# An antibody Fv against the PUA domain of rRNA methyltransferase I

The starting design was an antibody Fv set against the PUA domain of ribosomal RNA large subunit methyltransferase I from Pseudoalteromonas translucida. All complexes were computer models, and the binding outcomes drawn from them were predictions, not measurements.

Target sequence: TSAVYLQAGRDKSLKRKHPWLFSKAIKKIKGKPGLGDTVTIHDSEGKFLATAAYSPHSQIRARVWSFDEKEVIDQHFF

Starting design: VH: QVQLQESGPGLVKPSQTLSLTCSFSGFPFNDDETFFGWIRQPSGKGLEWLAYILPDDGKEYNPSLKSRLTISKDTSKNQVSLKITSVTAADTAVYFCARLDFQGADYWGQGTLVTVSS VL: DIQMTQSTSSLSASVGDRVTITCRASQRIFGYLAWYQQKPGKAVKLLIYYASRLQSGVPSRFSGSGSGTDYTLTISSLQQEDFATYFCQQLMGEPFTFGQGTKLEIK

Structure prediction before any mutation:
């Protein structure tokens, strides 16, 4: 699963459970996620914050669908 | 308390540039979680999203219209503007501005009709 | 582009009826869906956001549900003021497309 790492101090919206991640909050991206691909979002120290759907060409770069690390992607193995 | 008001030319001839302005009041323009957009509705038809602009000047456009659209803002006047170049009859619509966040468009203006006619 | 389909363009109902309006997305949208009410001469009103959350000031007879690609707006007991056109909109990806609308008319 591709991963997104935030700039230092740019995790406040996600901690308030705001589901949109804007492109300017992102420090780096591991992998090459396409539109709708699942990514994990991490703070600047690598700590998990959320799981989101990715939009590579949008100012709203990721849209959170889970804040629970244990609910991730594998829920869809059905 | 939150109010949005569109203004536009009413009538525009084909090939000209359509210019629209939206004035906002009742909320801070620089909220980093709220942005503004334009939506249009041709007569008797559905709604079409056109563009948004963020407080930090980030912009996105409907890809089918991107080459003809320009969105801008003037924070000192609490205004957002949209230009559409090279208009045709297909651009005839009621144009709405709206406030947007993760909730969708929670406040809309009443809309302004623009007719493109020779 | 994500297409949004409201298969019913017009629906007739009486005051007091339970009404459902459906909206289907061409791909998963993770609950990023809003419902709007449009009446002639009035500003469009947001009813439901994030598929199921009621916007402030909207009567509790309105509710939303759904997941994946299939979403529903329900009005539990229709009132005279609820006769209007209803649109869904996805906010998963640009362009933020709308359904075609469902006009709710007095029977």
């Amino acid at each position: 699963t591709s991963a997104v790492y935030l700039q230092a101090g740019r995790d406040k919206s996600l901690k308030r459970k705001h589901p949109w991640l804007f492109s300017k909050a992102i420090k780096k991206i591991k992998g090459k996620p396409g539109l709708g691909d699942t990514v994990t979002i991490h703070d600047s120290e690598g700590k998990f914050l959320a799981t989101a759907a990715y939009s590579p060409h949008s100012q709203i770069r990721a849209r959170v669908w889970s804040f629970d690390e244990k609910e991730v992607i594998d829920q869809h193995f059905f | 308390q939150v109010q949005l008001q569109e203004s536009g030319p009413g009538l525009v001839k084909p090939s000209q540039t359509l210019s629209l302005t939206c004035s906002f009041s009742g909320f801070p323009f620089n909220d980093d979680e709220t942005f503004f957009g334009w939506i249009r509705q041709p007569s008797g038809k559905g709604l079409e999203w056109l563009a948004y602009i963020l407080p930090d000047d980030g912009k996105e456009y409907n890809p089918s219209l991107k080459s003809r659209l320009t969105i801008s803002k003037d924070t000192s006047k609490n205004q957002v503007s949209l230009k559409i170049t090279s208009v045709t009859a297909a651009d005839t619509a009621v144009y709405f501005c709206a406030r947007l966040d993760f909730q969708g468009a929670d406040y809309w203006g009443q809309g302004t009709l623009v007719t493109v006619s020779s | 582009d994500i297409q949004m389909t409201q298969s019913t363009s017009s629906l007739s109902a009486s005051v007091g009826d339970r009404v459902t309006i459906t909206c289907r997305a061409s791909q998963r949208i993770f609950g990023y869906l809003a419902w709007y009410q449009q009446k002639p001469g009035k500003a469009v009103k947001l009813l439901i956001y994030y598929a199921s959350r009621l916007q402030s000031g909207v009567p509790s007879r309105f509710s939303g549900s759904g997941s994946g690609t299939d979403y529903t707006l329900t009005i539990s007991s229709l009132q005279q003021e609820d006769f209007a056109t209803y649109f869904c909109q996805q906010l998963m990806g640009e362009p933020f497309t709308f359904g075609q609308g469902t006009k709710l008319e007095i029977k």

Binder residues are marked HC (heavy chain) or LC (light chain) and numbered sequentially along each chain; unmarked residues belong to the target.

HC F35 and HC F102 together covered a largely nonpolar patch formed by H18, P19, W20, F22 and I60. CDR-H2 lay against Q59, while HC E33 and HC D56 formed salt bridges with R16 and K24, respectively. The light chain met A53 and the strand from R63 to W65, and LC E94 hydrogen-bonded to S58. Each variant was built on and compared with the best design so far, called the reference.

## The W20 patch and its borders

The first variant, HC F35A/F102Y, changed two rings: HC F35 had rested on W20, F22 and I60, and HC F102 on H18, P19 and W20. Predicted binding was about the same, and the reference was kept. The alanine only grazed W20, and the tyrosine retained P19 and W20. New contacts from HC L54 to I60 and HC P55 to F22 may have compensated for the missing ring.

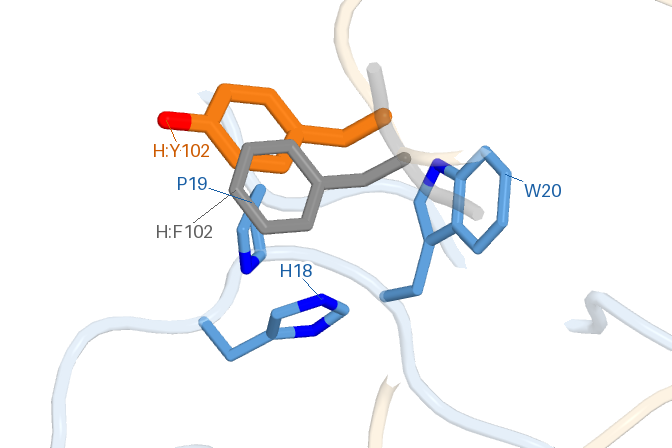
HC F102Y beside H18, P19 and W20, with the old side chain gray, the new one orange and target residues blue. Here and below, any dashes link polar atoms that lie close in one sampled model; the text counts only contacts that most of the models share.

In HC K59N/E60D/LC Y50V, the glutamate had hydrogen-bonded to the Q59 backbone, while the lysine had brushed Q59 and the tyrosine V64 and W65. The modelled interaction was essentially unchanged. Neither HC D60 nor LC V50 kept a lasting contact, which suggested that the original contacts were dispensable here.

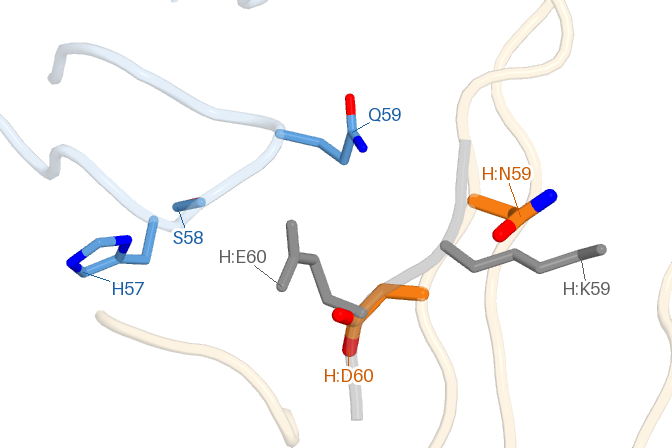
HC K59N/E60D near target H57, S58 and Q59.

LC F30H/G93Q/F96W replaced a phenylalanine lying on A53 and W65, a glycine just reaching R63, and a phenylalanine skimming I60 and R63. The result was a slight predicted gain, and this variant became the reference. LC H30 kept only W65, but LC Q93 reached L35 and LC W96 settled against W20 and I60. Fuller packing by CDR-L3 was a plausible cause, although no change was tested alone.

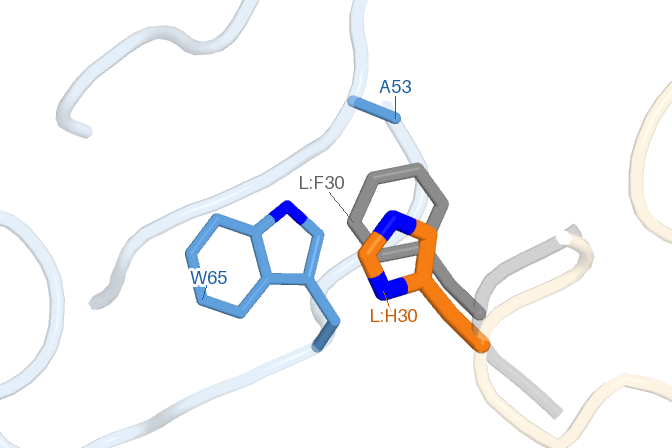
LC F30H with target A53 and W65.

HC F102A/LC W96M removed the ring on H18, P19 and W20 along with the indole on W20 and I60. It was expected to bind about as well as the reference, which stayed. The alanine still met P19 and W20, and the methionine W20. This residual packing, with a new salt bridge from HC D32 to K24, may have offset the lost surface.

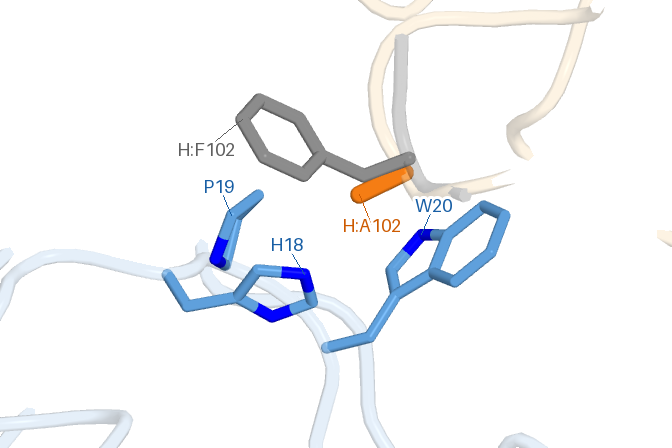
HC F102A with target H18, P19 and W20.

HC F102Y/LC Y32H changed the same heavy-chain ring and a CDR-L1 tyrosine that contacted P19, W20, R63 and V64 and hydrogen-bonded to the V64 backbone. This variant was a better predicted binder and was carried forward. LC H32 preserved the backbone bond and the packing on P19 and R63 with a smaller ring. HC Y102 added a hydrogen bond to H18, and HC D32 paired with R10 and K24. HC F102Y had brought no gain in the first variant, hinting that the histidine or the combination mattered.

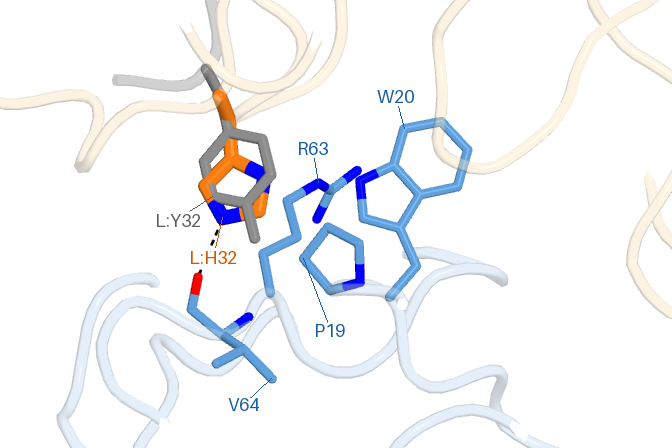
LC Y32H among target P19, W20, R63 and V64.

## The heavy-chain edge at K24 and Q59

HC P28L/F36M/D56S altered two CDR-H1 residues with no persistent target contact and an aspartate that by then only grazed K24. The modelled interaction got weaker. The serine lay against K24, while HC D32 lost its packing there and its salt bridge to R10. Removing a negative charge near a lysine, or reshaping CDR-H1 indirectly, could have been responsible.

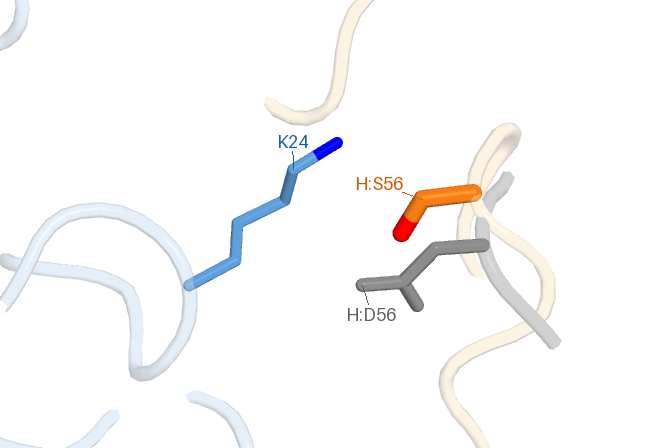
HC D56S next to target K24.

In HC D32E/F35L/Y102F, the aspartate had paired with R10 and K24, the phenylalanine had covered W20 and F22, and the tyrosine had hydrogen-bonded to H18. Predicted affinity hardly moved, and the reference stood. HC E32 kept R10, HC D56 took over K24, and HC L35 fell out of contact. HC F102 covered the same residues as the tyrosine, so the hydroxyl's bond to H18 appeared inessential.

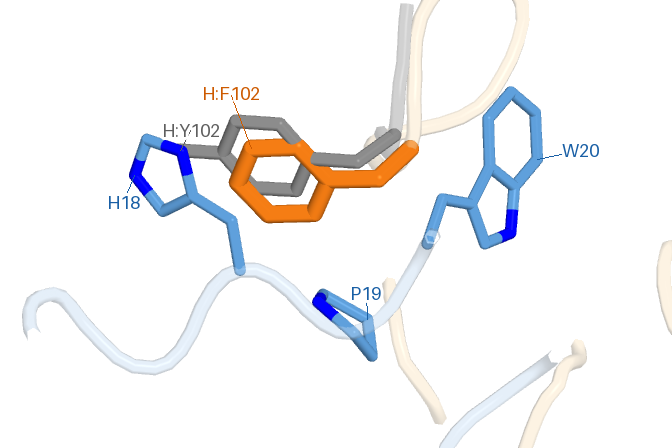
HC Y102F with target H18, P19 and W20.

HC G58Q/LC Q93I changed a glycine at the fringe of Q59 and a glutamine that lightly touched L35 and R63 in this reference. The pair was expected to reduce affinity. The new side chains packed against Q59 and L35, respectively, but HC E60 lost its bond to the Q59 backbone. That bond had been expendable earlier, so the contacts did not readily explain the result.

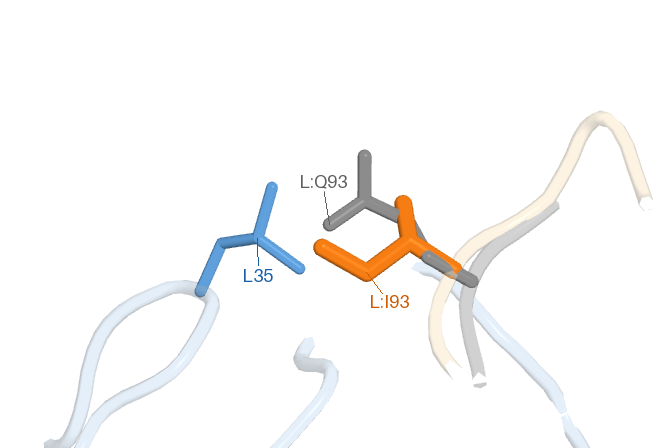
LC Q93I beside target L35.

## P19 and the strand from R63 to W65

HC D56Q/LC Y50I replaced the aspartate near K24 and a tyrosine that now rested on P19 and hydrogen-bonded to the V64 backbone. The variant was a poorer predicted binder. The glutamine remained marginal at K24, the isoleucine scarcely reached P19, and HC D32 again lost R10. Reduced coverage of P19 may have contributed, though valine had been tolerated at LC position 50 before that contact formed. Both variants lacking HC D56 showed predicted losses, making its charge another candidate.

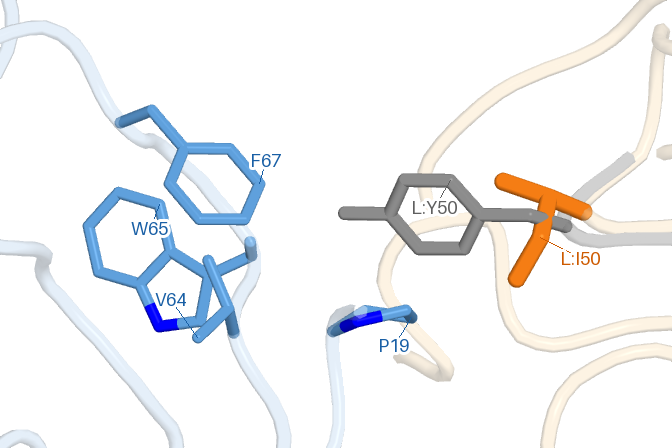
LC Y50I with target P19, V64, W65 and F67.

LC H32F/W96F exchanged the histidine on P19, R63 and the V64 backbone, and the tryptophan on W20 and I60. A large predicted loss followed. The Fv shifted on the target, leaving LC F32 with only P19 and LC F96 with only W20, and HC D32 lost its salt bridges. A phenylalanine side chain cannot hydrogen-bond to V64, which may have loosened the light chain's placement.

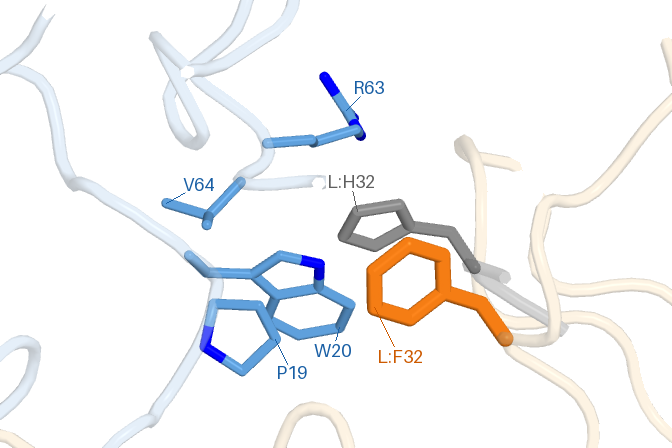
LC H32F among target P19, W20, R63 and V64.

HC G58N/LC H32F changed that histidine again, this time with the glycine bordering Q59. It too was expected to be a much weaker binder. The asparagine met Q59 and the phenylalanine lay on P19, R63 and V64, yet the V64 hydrogen bond and the HC D32 salt bridges were again missing. The shared change pointed to a need for a hydrogen-bonding ring at LC position 32, which both tyrosine and histidine had supplied.

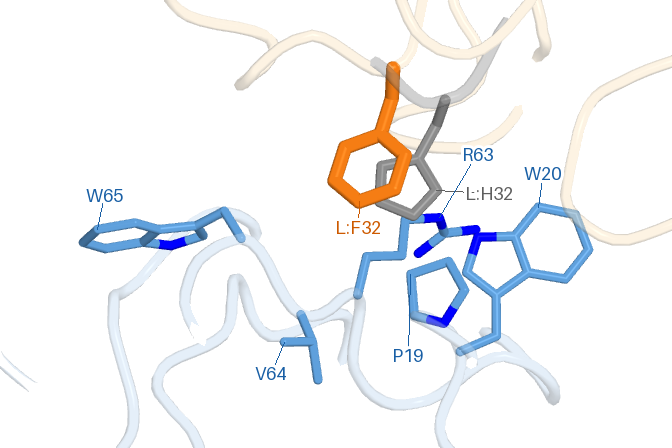
LC H32F with target P19, W20, R63, V64 and W65.

HC G58S/LC H30I involved the same glycine near Q59 and the histidine resting on W65. There was no appreciable predicted gain or loss, and neither change was kept. The serine contacted Q59 and the isoleucine retained W65. LC position 30 thus seemed to need little more than packing surface, and HC position 58 could evidently accept a small side chain.

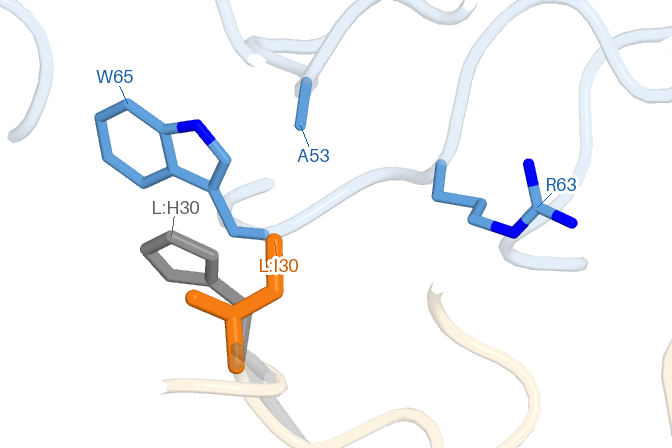
LC H30I near target A53, R63 and W65.

HC Y102W/LC Y50M replaced two tyrosines. The first had covered H18, P19 and W20 and hydrogen-bonded to H18; the second had touched P19 and bonded to the V64 backbone. The changes were expected to enhance affinity, and the variant became the reference. Both new residues kept the packing without those hydrogen bonds, and HC E33 gained a bond to H18. A broad indole and a flexible methionine may have fitted around P19 more closely, but their contributions could not be separated.

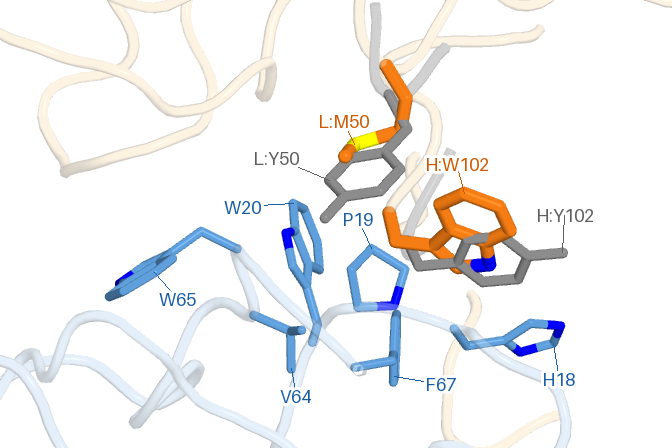
HC Y102W/LC Y50M with target H18, P19, W20, V64, W65 and F67.

## The S58 to I60 loop and R63

In HC G58H/D101V/LC Q93V, the glycine and aspartate had made glancing contact with Q59 and W20, respectively, and the glutamine had lain on L35. The modelled interaction became much weaker. Although the histidine hydrogen-bonded to Q59, LC V93 left L35 and HC E33 lost its bonds to S13 and H18; HC V101 stayed peripheral. As with isoleucine earlier, a β-branched residue at LC position 93 may have suited the loop poorly, though either heavy-chain change could also have contributed.

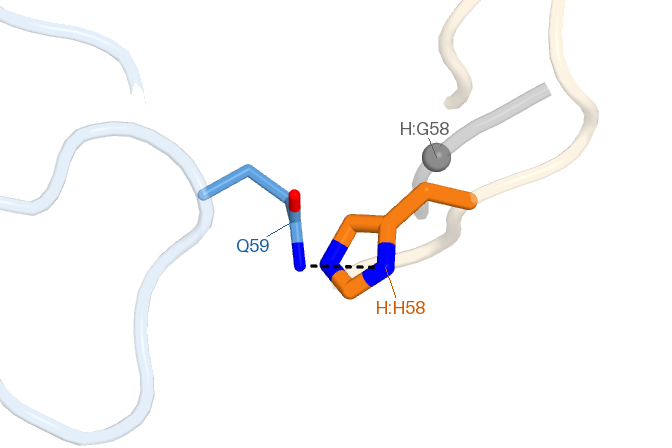
HC G58H beside target Q59.

HC L54H/LC E94F/W96F replaced a leucine on F22 and Q59, a glutamate that hydrogen-bonded to S58 and paired with R63, and the tryptophan on W20 and I60. This was a far poorer predicted binder. The histidine bonded to Q59 but gave up F22, LC F94 made no lasting contact, and LC F96 only skimmed I60. Loss of the salt bridge was a likely factor. Both returns to LC F96 also accompanied large losses, whereas methionine had been tolerated there.

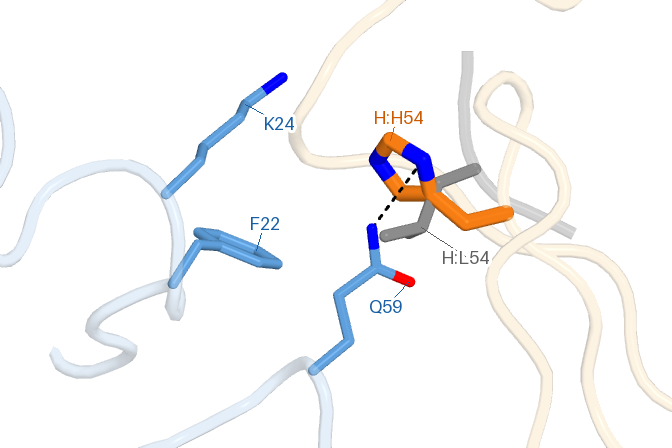
HC L54H with target F22, K24 and Q59.

HC L54V/E60N shortened the leucine on F22 and Q59 and the glutamate that lay along S58 and bonded to the Q59 backbone. Expected affinity was similar, leaving the reference in place. The valine kept only Q59 and the asparagine disengaged, while HC F35 gained I60 and HC L100 gained W20. Together with HC E60D, this suggested that these CDR-H2 contacts were replaceable.

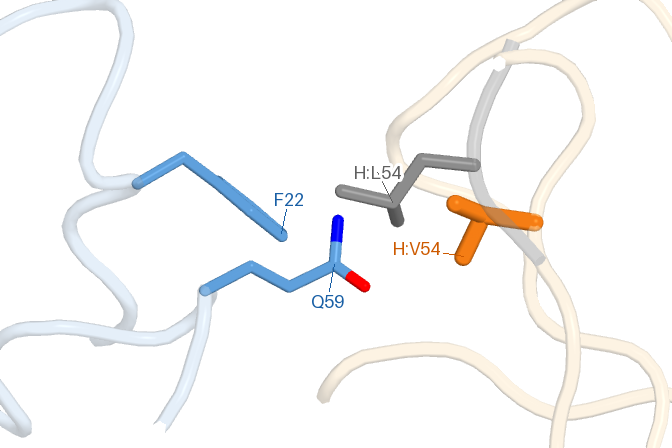
HC L54V near target F22 and Q59.

HC D101F/LC E94K changed the aspartate at the margin of W20 and the glutamate engaging S58 and R63. The predicted loss was large. The complex could not be modelled with confidence, so no new contacts could be assigned. Repulsion between the lysine and R63 was a reasonable inference, although the bulky ring in CDR-H3 may also have interfered.

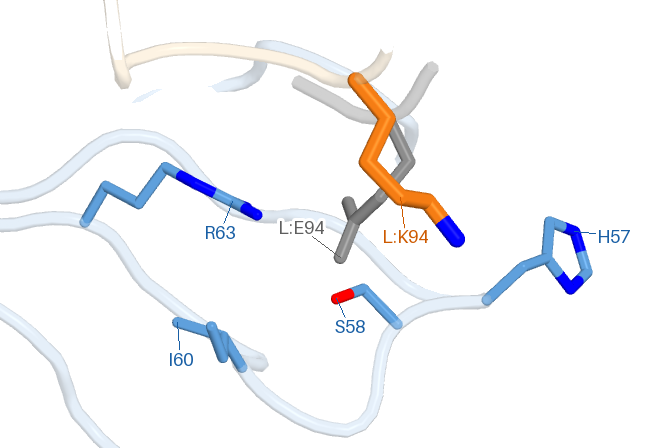
LC E94K with target H57, S58, I60 and R63.

## The interface as a whole

The best design was the reference established by HC Y102W/LC Y50M. It differed from the start by HC F102W and LC F30H/Y32H/Y50M/G93Q/F96W and was a far better predicted binder, with moderate confidence in its modelled interface.

Final design: VH: QVQLQESGPGLVKPSQTLSLTCSFSGFPFNDDETFFGWIRQPSGKGLEWLAYILPDDGKEYNPSLKSRLTISKDTSKNQVSLKITSVTAADTAVYFCARLDWQGADYWGQGTLVTVSS VL: DIQMTQSTSSLSASVGDRVTITCRASQRIHGHLAWYQQKPGKAVKLLIYMASRLQSGVPSRFSGSGSGTDYTLTISSLQQEDFATYFCQQLMQEPWTFGQGTKLEIK

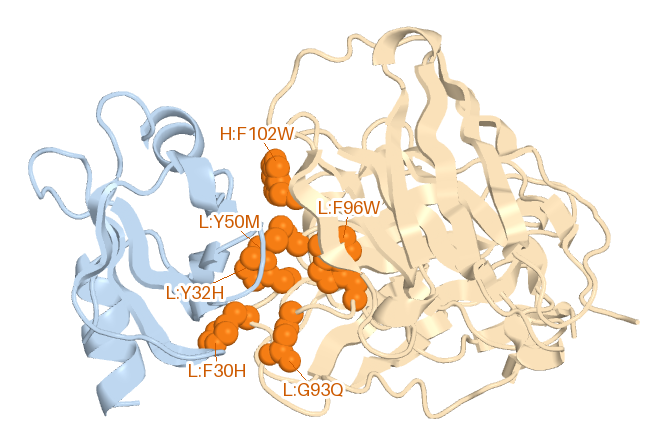
The final complex, with the target pale blue, the binder pale orange and side chains that differ from the start as orange spheres.

Because changes always came in groups, the preferences at single positions remained inferences. The predictions most consistently favored two polar anchors: a hydrogen-bonding ring at LC position 32, preferably histidine, facing the V64 backbone, and glutamate at LC position 94 facing S58 and R63. Around these they favored nonpolar coverage of P19, W20 and I60, best supplied by HC W102, LC M50 and LC W96, along with LC Q93 beside L35 and an acidic HC D56 near K24.

HC positions 35 and 60 and LC position 30 appeared permissive. The predictions argued against phenylalanine at LC position 32 or 96, an aromatic or positive residue at LC position 94, β-branched residues at LC position 93, and hydrophobic replacements for HC D101. Side chains larger than serine at HC position 58 added contact with Q59, yet appeared only in poorer predicted binders.